Designing a minibinder against a KY-like immunoglobulin-like domain

How does a small protein grip a surface where aromatic rings lie among serines, charged side chains and exposed backbone? It has to cover the nonpolar patches while giving each polar group it buries a partner to replace water. This is the problem posed by our target, a KY-like immunoglobulin-like domain-containing protein from Bdelloidea.

The target sequence, possibly one domain of the protein: MNVKKIPVPHISYPHTWPSFDDLGLKVIAPKDRANAVWNDNGSYAEILIKAPDDVQLSCDIQYNNIKIKNGSLAQFNNDKRLWQLLFAPEHTGQHELIVYGKRTSDTESSSTSVVKFNLNVTKLRRPMKFPTTYGQFEIRKCQIYTPLEGILKKGSVVPIHCIIPNALDVRVDVDSKRIGNEGYTNQILQKEVTVGSREITIYAKYEERSNYTGLVKYTVE

The starting minibinder, 65 residues long: VSNLPPIVKLIRFAVYAPDADLPLYEVQFFLRADGSIAHLDRILLGSSEEPTEEELEALLARARR

Here is the predicted structure of the unmutated complex.
């Protein structure tokens, strides 16, 4: 019995908009192989982009010009000081990987496309979803180490491990109820969380008189 | 095969009640090249009610300026 080798999805040479150079971006490592081995049960592509400190990035993955919900994650890798962009296809065929960018100091709330990659998927392994991240996650250069899966199993115990720079307080809610207030020290959130029935949300507070802001949301299956 | 224009823009609004310590929600608009909305995420961040259609229309009008 022959075990068939699953083809690695290929990322084609990127297309850039003028804003790519205007923002001082550099593509460091387009990955054209599947990251199924790096992810326990799914496969995703990874792109690493060097950006100036005052630039923030976001991304999505599209199939036939339709966004794949929770199919991407943009985060600043604090160890490498590069933007890590992850993409999880859900179809065979051509996907478009779009990167958006803006200056962090820009008062506009919008990011525009800066670079596009094509991802050709010849055979689909197990699809995965990433957690939802919010604007302050990118602005504050937060990073998720675990879990990268956005859909968690009810009743499981999940190790949450994130870098959340410069927060005064970090709050984790399970099903809209704040759980214990420990686990955030030295800009790192590290906490084991029992998954409830609906969602886990991570919030941070950056000023004494400000509201909490949402950073990350996981859902439950 | 879709004839839809590609998505090229992402706009986020974080919305807070004036007196609340917790956020209400964040709205994320994904806009196509023709300015139409391809996708809208409404994400409740506290015990607040979902945004009304009027609030969403006002936010979209700001995004399109």
């Amino acid at each position: 019995m022959n075990v068939k080798k699953i083809p690695v999805p290929h990322i084609s040479y990127p297309h850039t908009w003028p804003s790519f150079d205007d923002l001082g971006l550099k593509v460091i490592a387009p990955k054209d192989r599947a990251n199924a081995v790096w992810n326990d049960n799914g496969s995703y592509a990874e792109i690493l982009i060097k950006a100036p400190d005052d630039v923030q990035l976001s991304c999505d993955i599209q199939y036939n010009n339709i966004k794949i919900k929770n199919g991407s994650l943009a985060q600043f890798n604090n160890d490498k000081r590069l933007w890590q962009l992850l993409f999880a296809p859900e179809h065979t065929g051509q996907h478009e990987l779009i990167v958006y960018g803006k200056r962090t100091s820009d008062t506009e709330s919008s990011s525009t496309s800066v670079v596009k990659f094509n991802l050709n998927v010849t055979k689909l392994r197990r699809p995965m979803k990433f957690p939802t991240t919010y604007g302050q996650f990118e602005i504050r250069k937060c990073q998720i180490y675990t879990p990268l899966e956005g859909i968690l199993k009810k009743g499981s115990v999940v190790p949450i491990h994130c870098i959340i720079p410069n927060a005064l307080d970090v709050r984790v809610d399970v099903d809209s109820k704040r759980i214990g207030n420990e686990g955030y020290t030295n800009q790192i959130l590290q906490k084991e969380v029992t998954v409830g029935s609906r969602e886990i949300t991570i919030y941070a507070k950056y000023e004494e008189r400000s509201n909490y802001t949402g950073l990350v949301k996981y859902t439950v299956e | 095969v879709s004839n839809l224009p590609p998505i090229v823009k992402l706009i986020r609004f974080a919305v807070y009640a004036p007196d609340a310590d917790l956020p209400l929600y964040e709205v994320q608009f994904f806009l196509r090249a023709d300015g139409s909305i391809a996708h809208l995420d409404r994400i409740l961040l506290g015990s607040s009610e979902e945004p009304t259609e009027e609030e969403l229309e006002a936010l979209l009008a700001r995004a399109r300026r």

All structures and outcomes here are computed predictions, with no experiment behind them. Each mutant is built on the best design so far and compared with it.

Mutant 1. I7N, I11Q and L22H together give a far poorer predicted binder. In the starting design, loop residue I7 lies against target Q62, I11 in the first strand against target S110, and loop residue L22 against target R171 and Y212. The mutant cannot be placed on the target with confidence. Making three nonpolar contacts polar probably removes useful packing, but no single substitution can be blamed. None is kept.

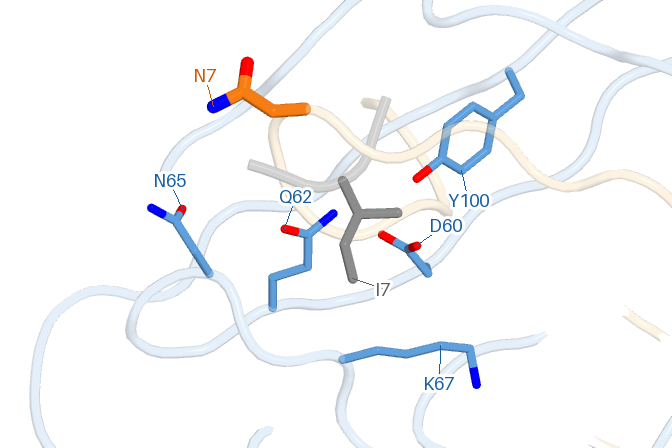
I7N laid onto the earlier design's pose, with the old side chain gray, the new one orange and target residues, including Q62 and Y100, blue. Throughout, dashed lines are the polar contacts of just the one model drawn; some don't hold up in repeat predictions, and the text doesn't count them.

Mutant 2. V8M, in the binder's first strand, is predicted to be harmless. Valine and methionine both pair through their backbone with that of target S113, and methionine also reaches target W17. The extra contact brings no evident benefit, so valine stays.

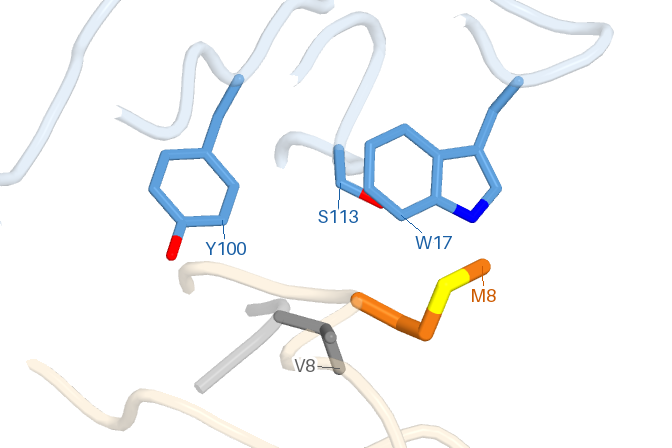
V8M beside target W17, Y100 and S113.

Mutant 3. With I43N, in the third strand, the modelled interface improves. Asparagine rests against target T132 and Y134 just as isoleucine does, while binder H39 gains a contact with target I66. The contacts at position 43 do not explain the gain, though a small amide may suit a neighbourhood that includes target K69 and K217. I43N is carried forward.

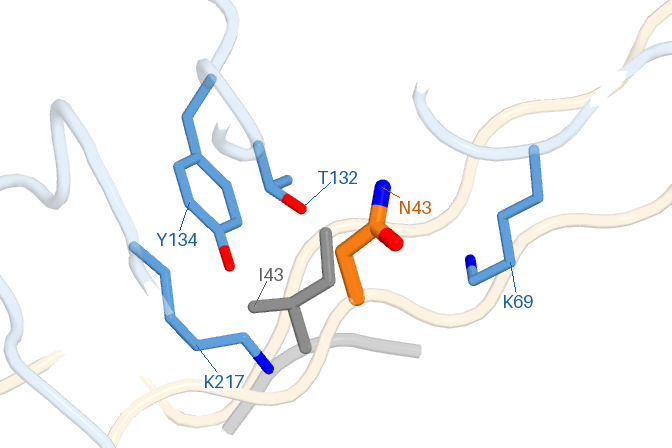
I43N among target K69, T132, Y134 and K217.

Mutant 4. The loop substitution Y16T comes out level in the prediction. Tyrosine touches target N211 and hydrogen-bonds to the backbone of target Y212, whereas the shorter threonine makes no lasting contact. These interactions appear dispensable, but removing them gains nothing, and tyrosine remains.

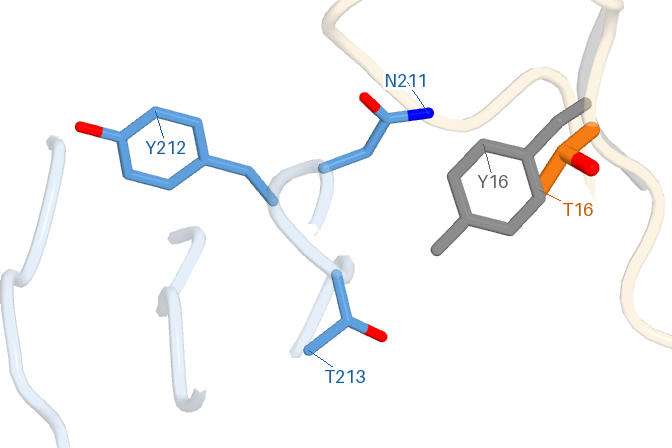
Y16T near target N211, Y212 and T213.

Mutant 5. V8T leaves predicted binding about the same. The backbone pairing with target S113 persists, and a further backbone hydrogen bond shifts from target S113 to T112. Threonine is branched like valine and also suits a strand, which may explain the easy exchange. It is not adopted.

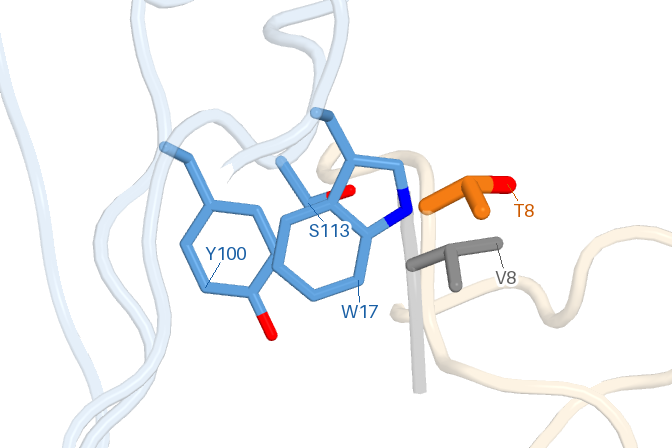
V8T with target W17, Y100 and S113.

Mutant 6. The strand substitutions L10Q, R12N and L44K together come out behind in the prediction. Binder Q10 keeps leucine's contacts with target Y100 and S111 and adds a hydrogen bond to target S58. Binder K44 preserves the backbone hydrogen bonds to target Y134 and K217. Binder N12, however, loses arginine's salt bridge to target E138 and only grazes target Y134 and G135. The missing charge pair is a plausible cause, although it is not isolated and other contacts shift too. All three are dropped.

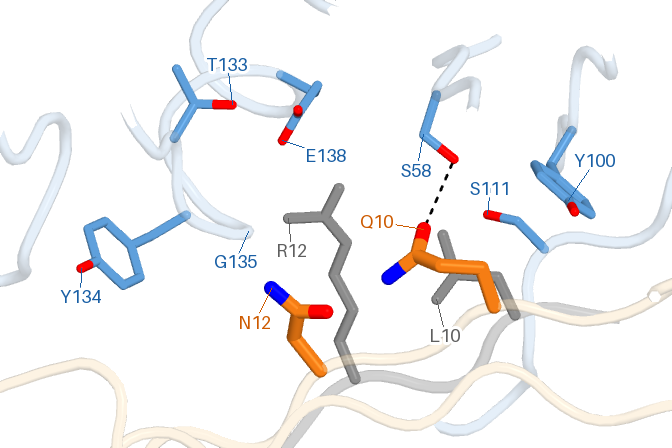
L10Q and R12N with target residues including S58, Y100, G135 and E138.

Mutant 7. With L22E, P23V and N43W, the modelled interface deteriorates sharply. Binder loop residues L22 and P23 between them cover target R171, Y203, Y212 and T213, while their replacements merely brush target N211. Nearby, binder Y16 and A20 lose hydrogen bonds. The bulky binder W43 keeps target Y134 but trades T132 for Y203 and G214. The loop may let go because its own packing is lost, or because tryptophan competes for target Y203. The set is discarded.

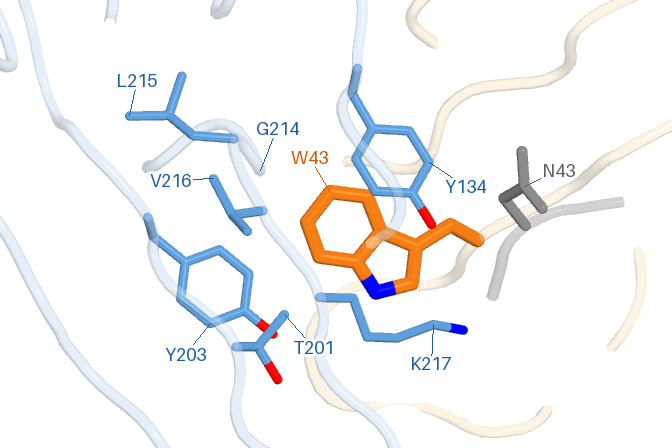
N43W with target residues including Y134, Y203 and G214.

Mutant 8. E26W, in the second strand, is predicted to be very harmful. Glutamate lies against target Y134 and hydrogen-bonds to the backbone of target G135; with tryptophan, no reliable placement of the binder emerges. Either the large ring or the lost hydrogen bond could be responsible. Glutamate stays.

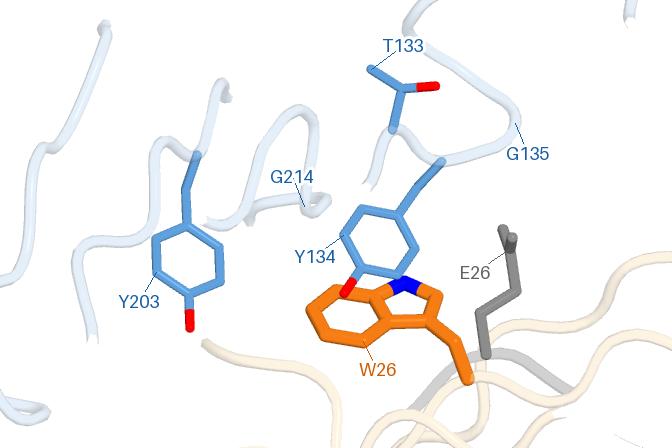
E26W with target residues including Y134, G135 and Y203.

Mutant 9. E26L falls far behind in the prediction. Again glutamate's contacts with target Y134 and G135 give way to a complex that cannot be modelled confidently. Leucine is much closer to glutamate in size, so bulk alone is an unlikely explanation. Neither replacement can accept a hydrogen bond from a backbone NH, which suggests that the carboxylate matters. Binder E26 is retained.

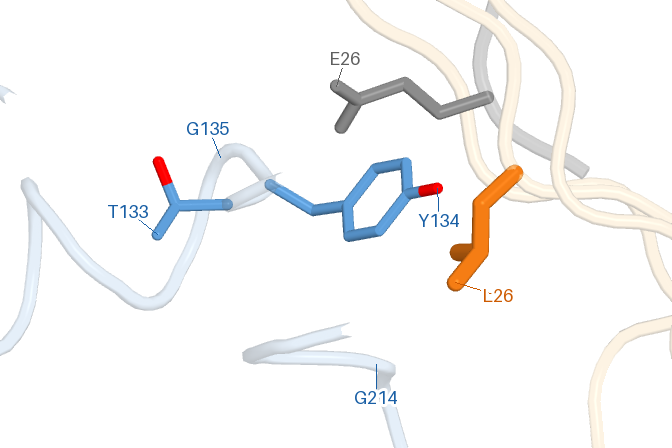
E26L beside target T133, Y134, G135 and G214.

Mutant 10. I7P, just before the first strand, gives a far better predicted binder. Isoleucine contacts target Q62 and Y100, whereas proline sits against target I98 and Y100. Binder H39 now touches and hydrogen-bonds to target Q62, and binder P6 meets target W17, although contacts with target S109 and G214 are lost. Proline restricts the backbone and may hold this loop in a favorable shape while leaving target Q62 free for a polar partner. This mutant becomes the best design so far.

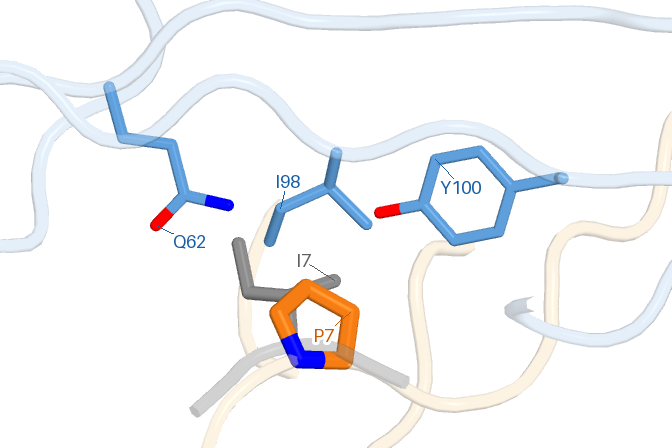
I7P with target Q62, I98 and Y100.

Mutant 11. Q28L, in the second strand, makes little difference to the prediction. Glutamine only skims target T133, and leucine finds no consistent partner. Elsewhere, binder G46 gains a backbone hydrogen bond to target R198 as binder S47 loses bonds to target S176 and R198. Position 28 seems to contribute little, and glutamine is kept.

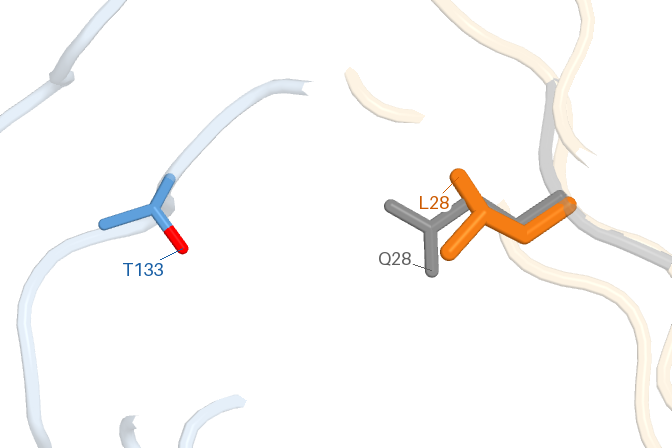
Q28L near target T133.

Mutant 12. With F30Y, also in the second strand, the modelled interface holds steady. Either ring lies against target D60, K67 and Y100, and the added hydroxyl shows no new hydrogen bond. The shared ring presumably supplies what is useful here. Phenylalanine stays.

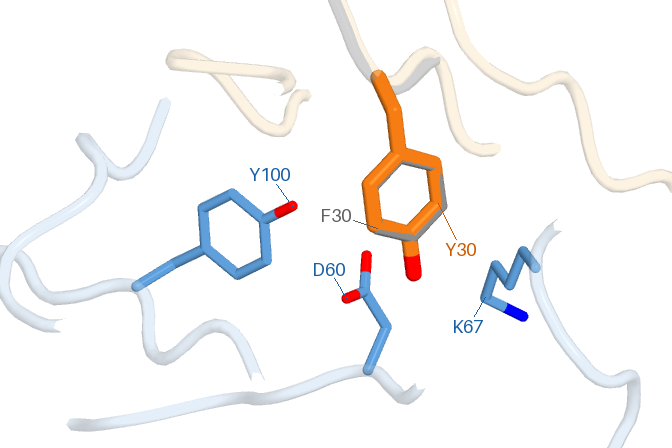
F30Y among target D60, K67 and Y100.

Mutant 13. L4F, V8L and D21L are jointly predicted to be harmless. Binder loop position 4 moves from target N65 to target H15, T16 and W17, and binder P7 leaves target I98 and Y100 for W17. This looks like an even trade of packing. Binder positions 8 and 21 keep their backbone pairing with target S113 and Y212 respectively, which may be why they tolerate new side chains. None is carried forward.

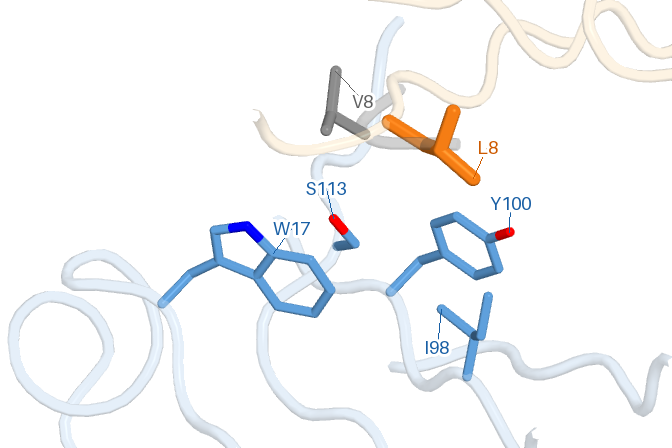
V8L with target W17, I98, Y100 and S113.

Mutant 14. V8T, now next to binder P7, yields a comparable predicted binder. Both residues make the same backbone hydrogen bond with target S113. As with methionine and leucine, the main chain seems to do the work at this position, and valine remains.

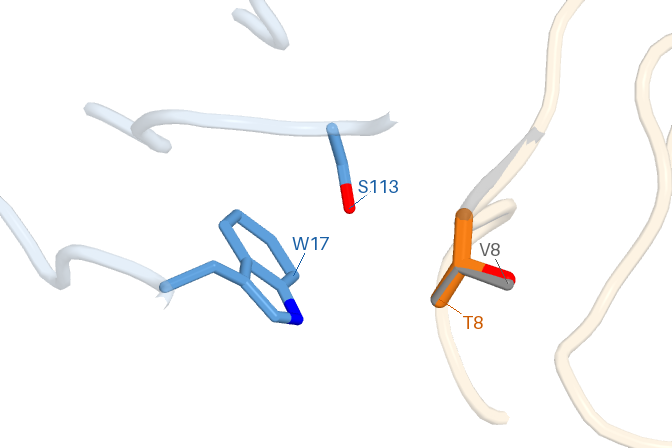
V8T beside target W17 and S113.

Mutant 15. A14M, R42V and S47D together come out ahead in the prediction. In the first strand, binder A14 has no stable contact, but methionine reaches target Y134 and G214. In the third strand, position 42 goes from no persistent contact to a glancing one with target K69. Binder loop residue D47 keeps serine's hydrogen bonds to target S176 and turns the hydrogen bond with target R198 into a salt bridge. Binder R12 also gains contacts with target T133 and Y134, while binder L45 loses target T201. Both the added packing and the charge pair may help, but their shares cannot be separated. All three substitutions are kept.

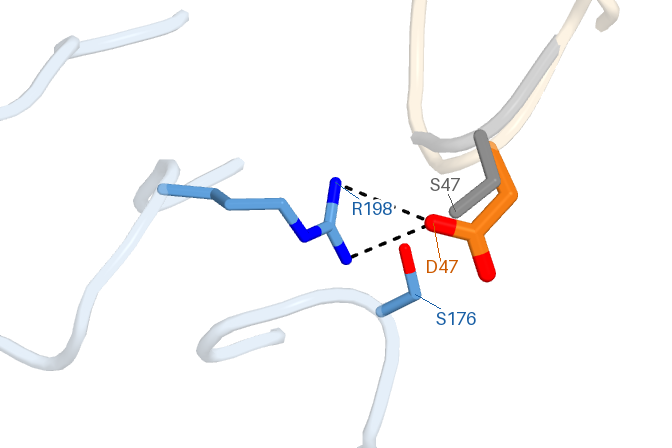
S47D with target S176 and R198.

The best design overall carries I7P, A14M, R42V, I43N and S47D. It is a far better predicted binder than the start, and its interface is modelled with confidence.

Its sequence: VSNLPPPVKLIRFMVYAPDADLPLYEVQFFLRADGSIAHLDVNLLGDSEEPTEEELEALLARARR

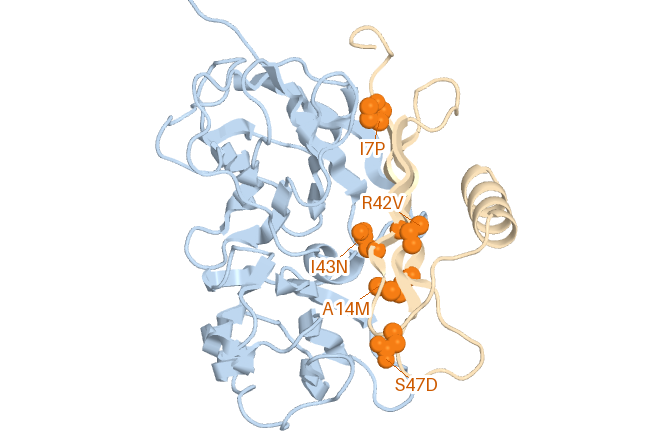
The final complex, with the target pale blue, the binder pale orange and side chains that differ from the start as orange spheres.

What does this target want from a binder? The predictions favor backbone pairing from binder positions 8, 10 and 21 to target S113, S111 and Y212, with latitude in the side chain at 8. Single substitutions give the clearest support for glutamate at binder position 26, facing the backbone of target G135, for proline at 7, and for asparagine over isoleucine at 43. Either phenylalanine or tyrosine serves at 30.

With less certainty, because the substitutions come in groups, the predictions favor nonpolar residues at binder positions 14, 22 and 23 against the target's tyrosines, arginine at 12 opposite target E138, and aspartate at 47 opposite target R198. They argue against a hydrophobic replacement for binder E26, and against combinations that remove the charge at 12 or put polar residues on the packing positions 7, 11 and 22.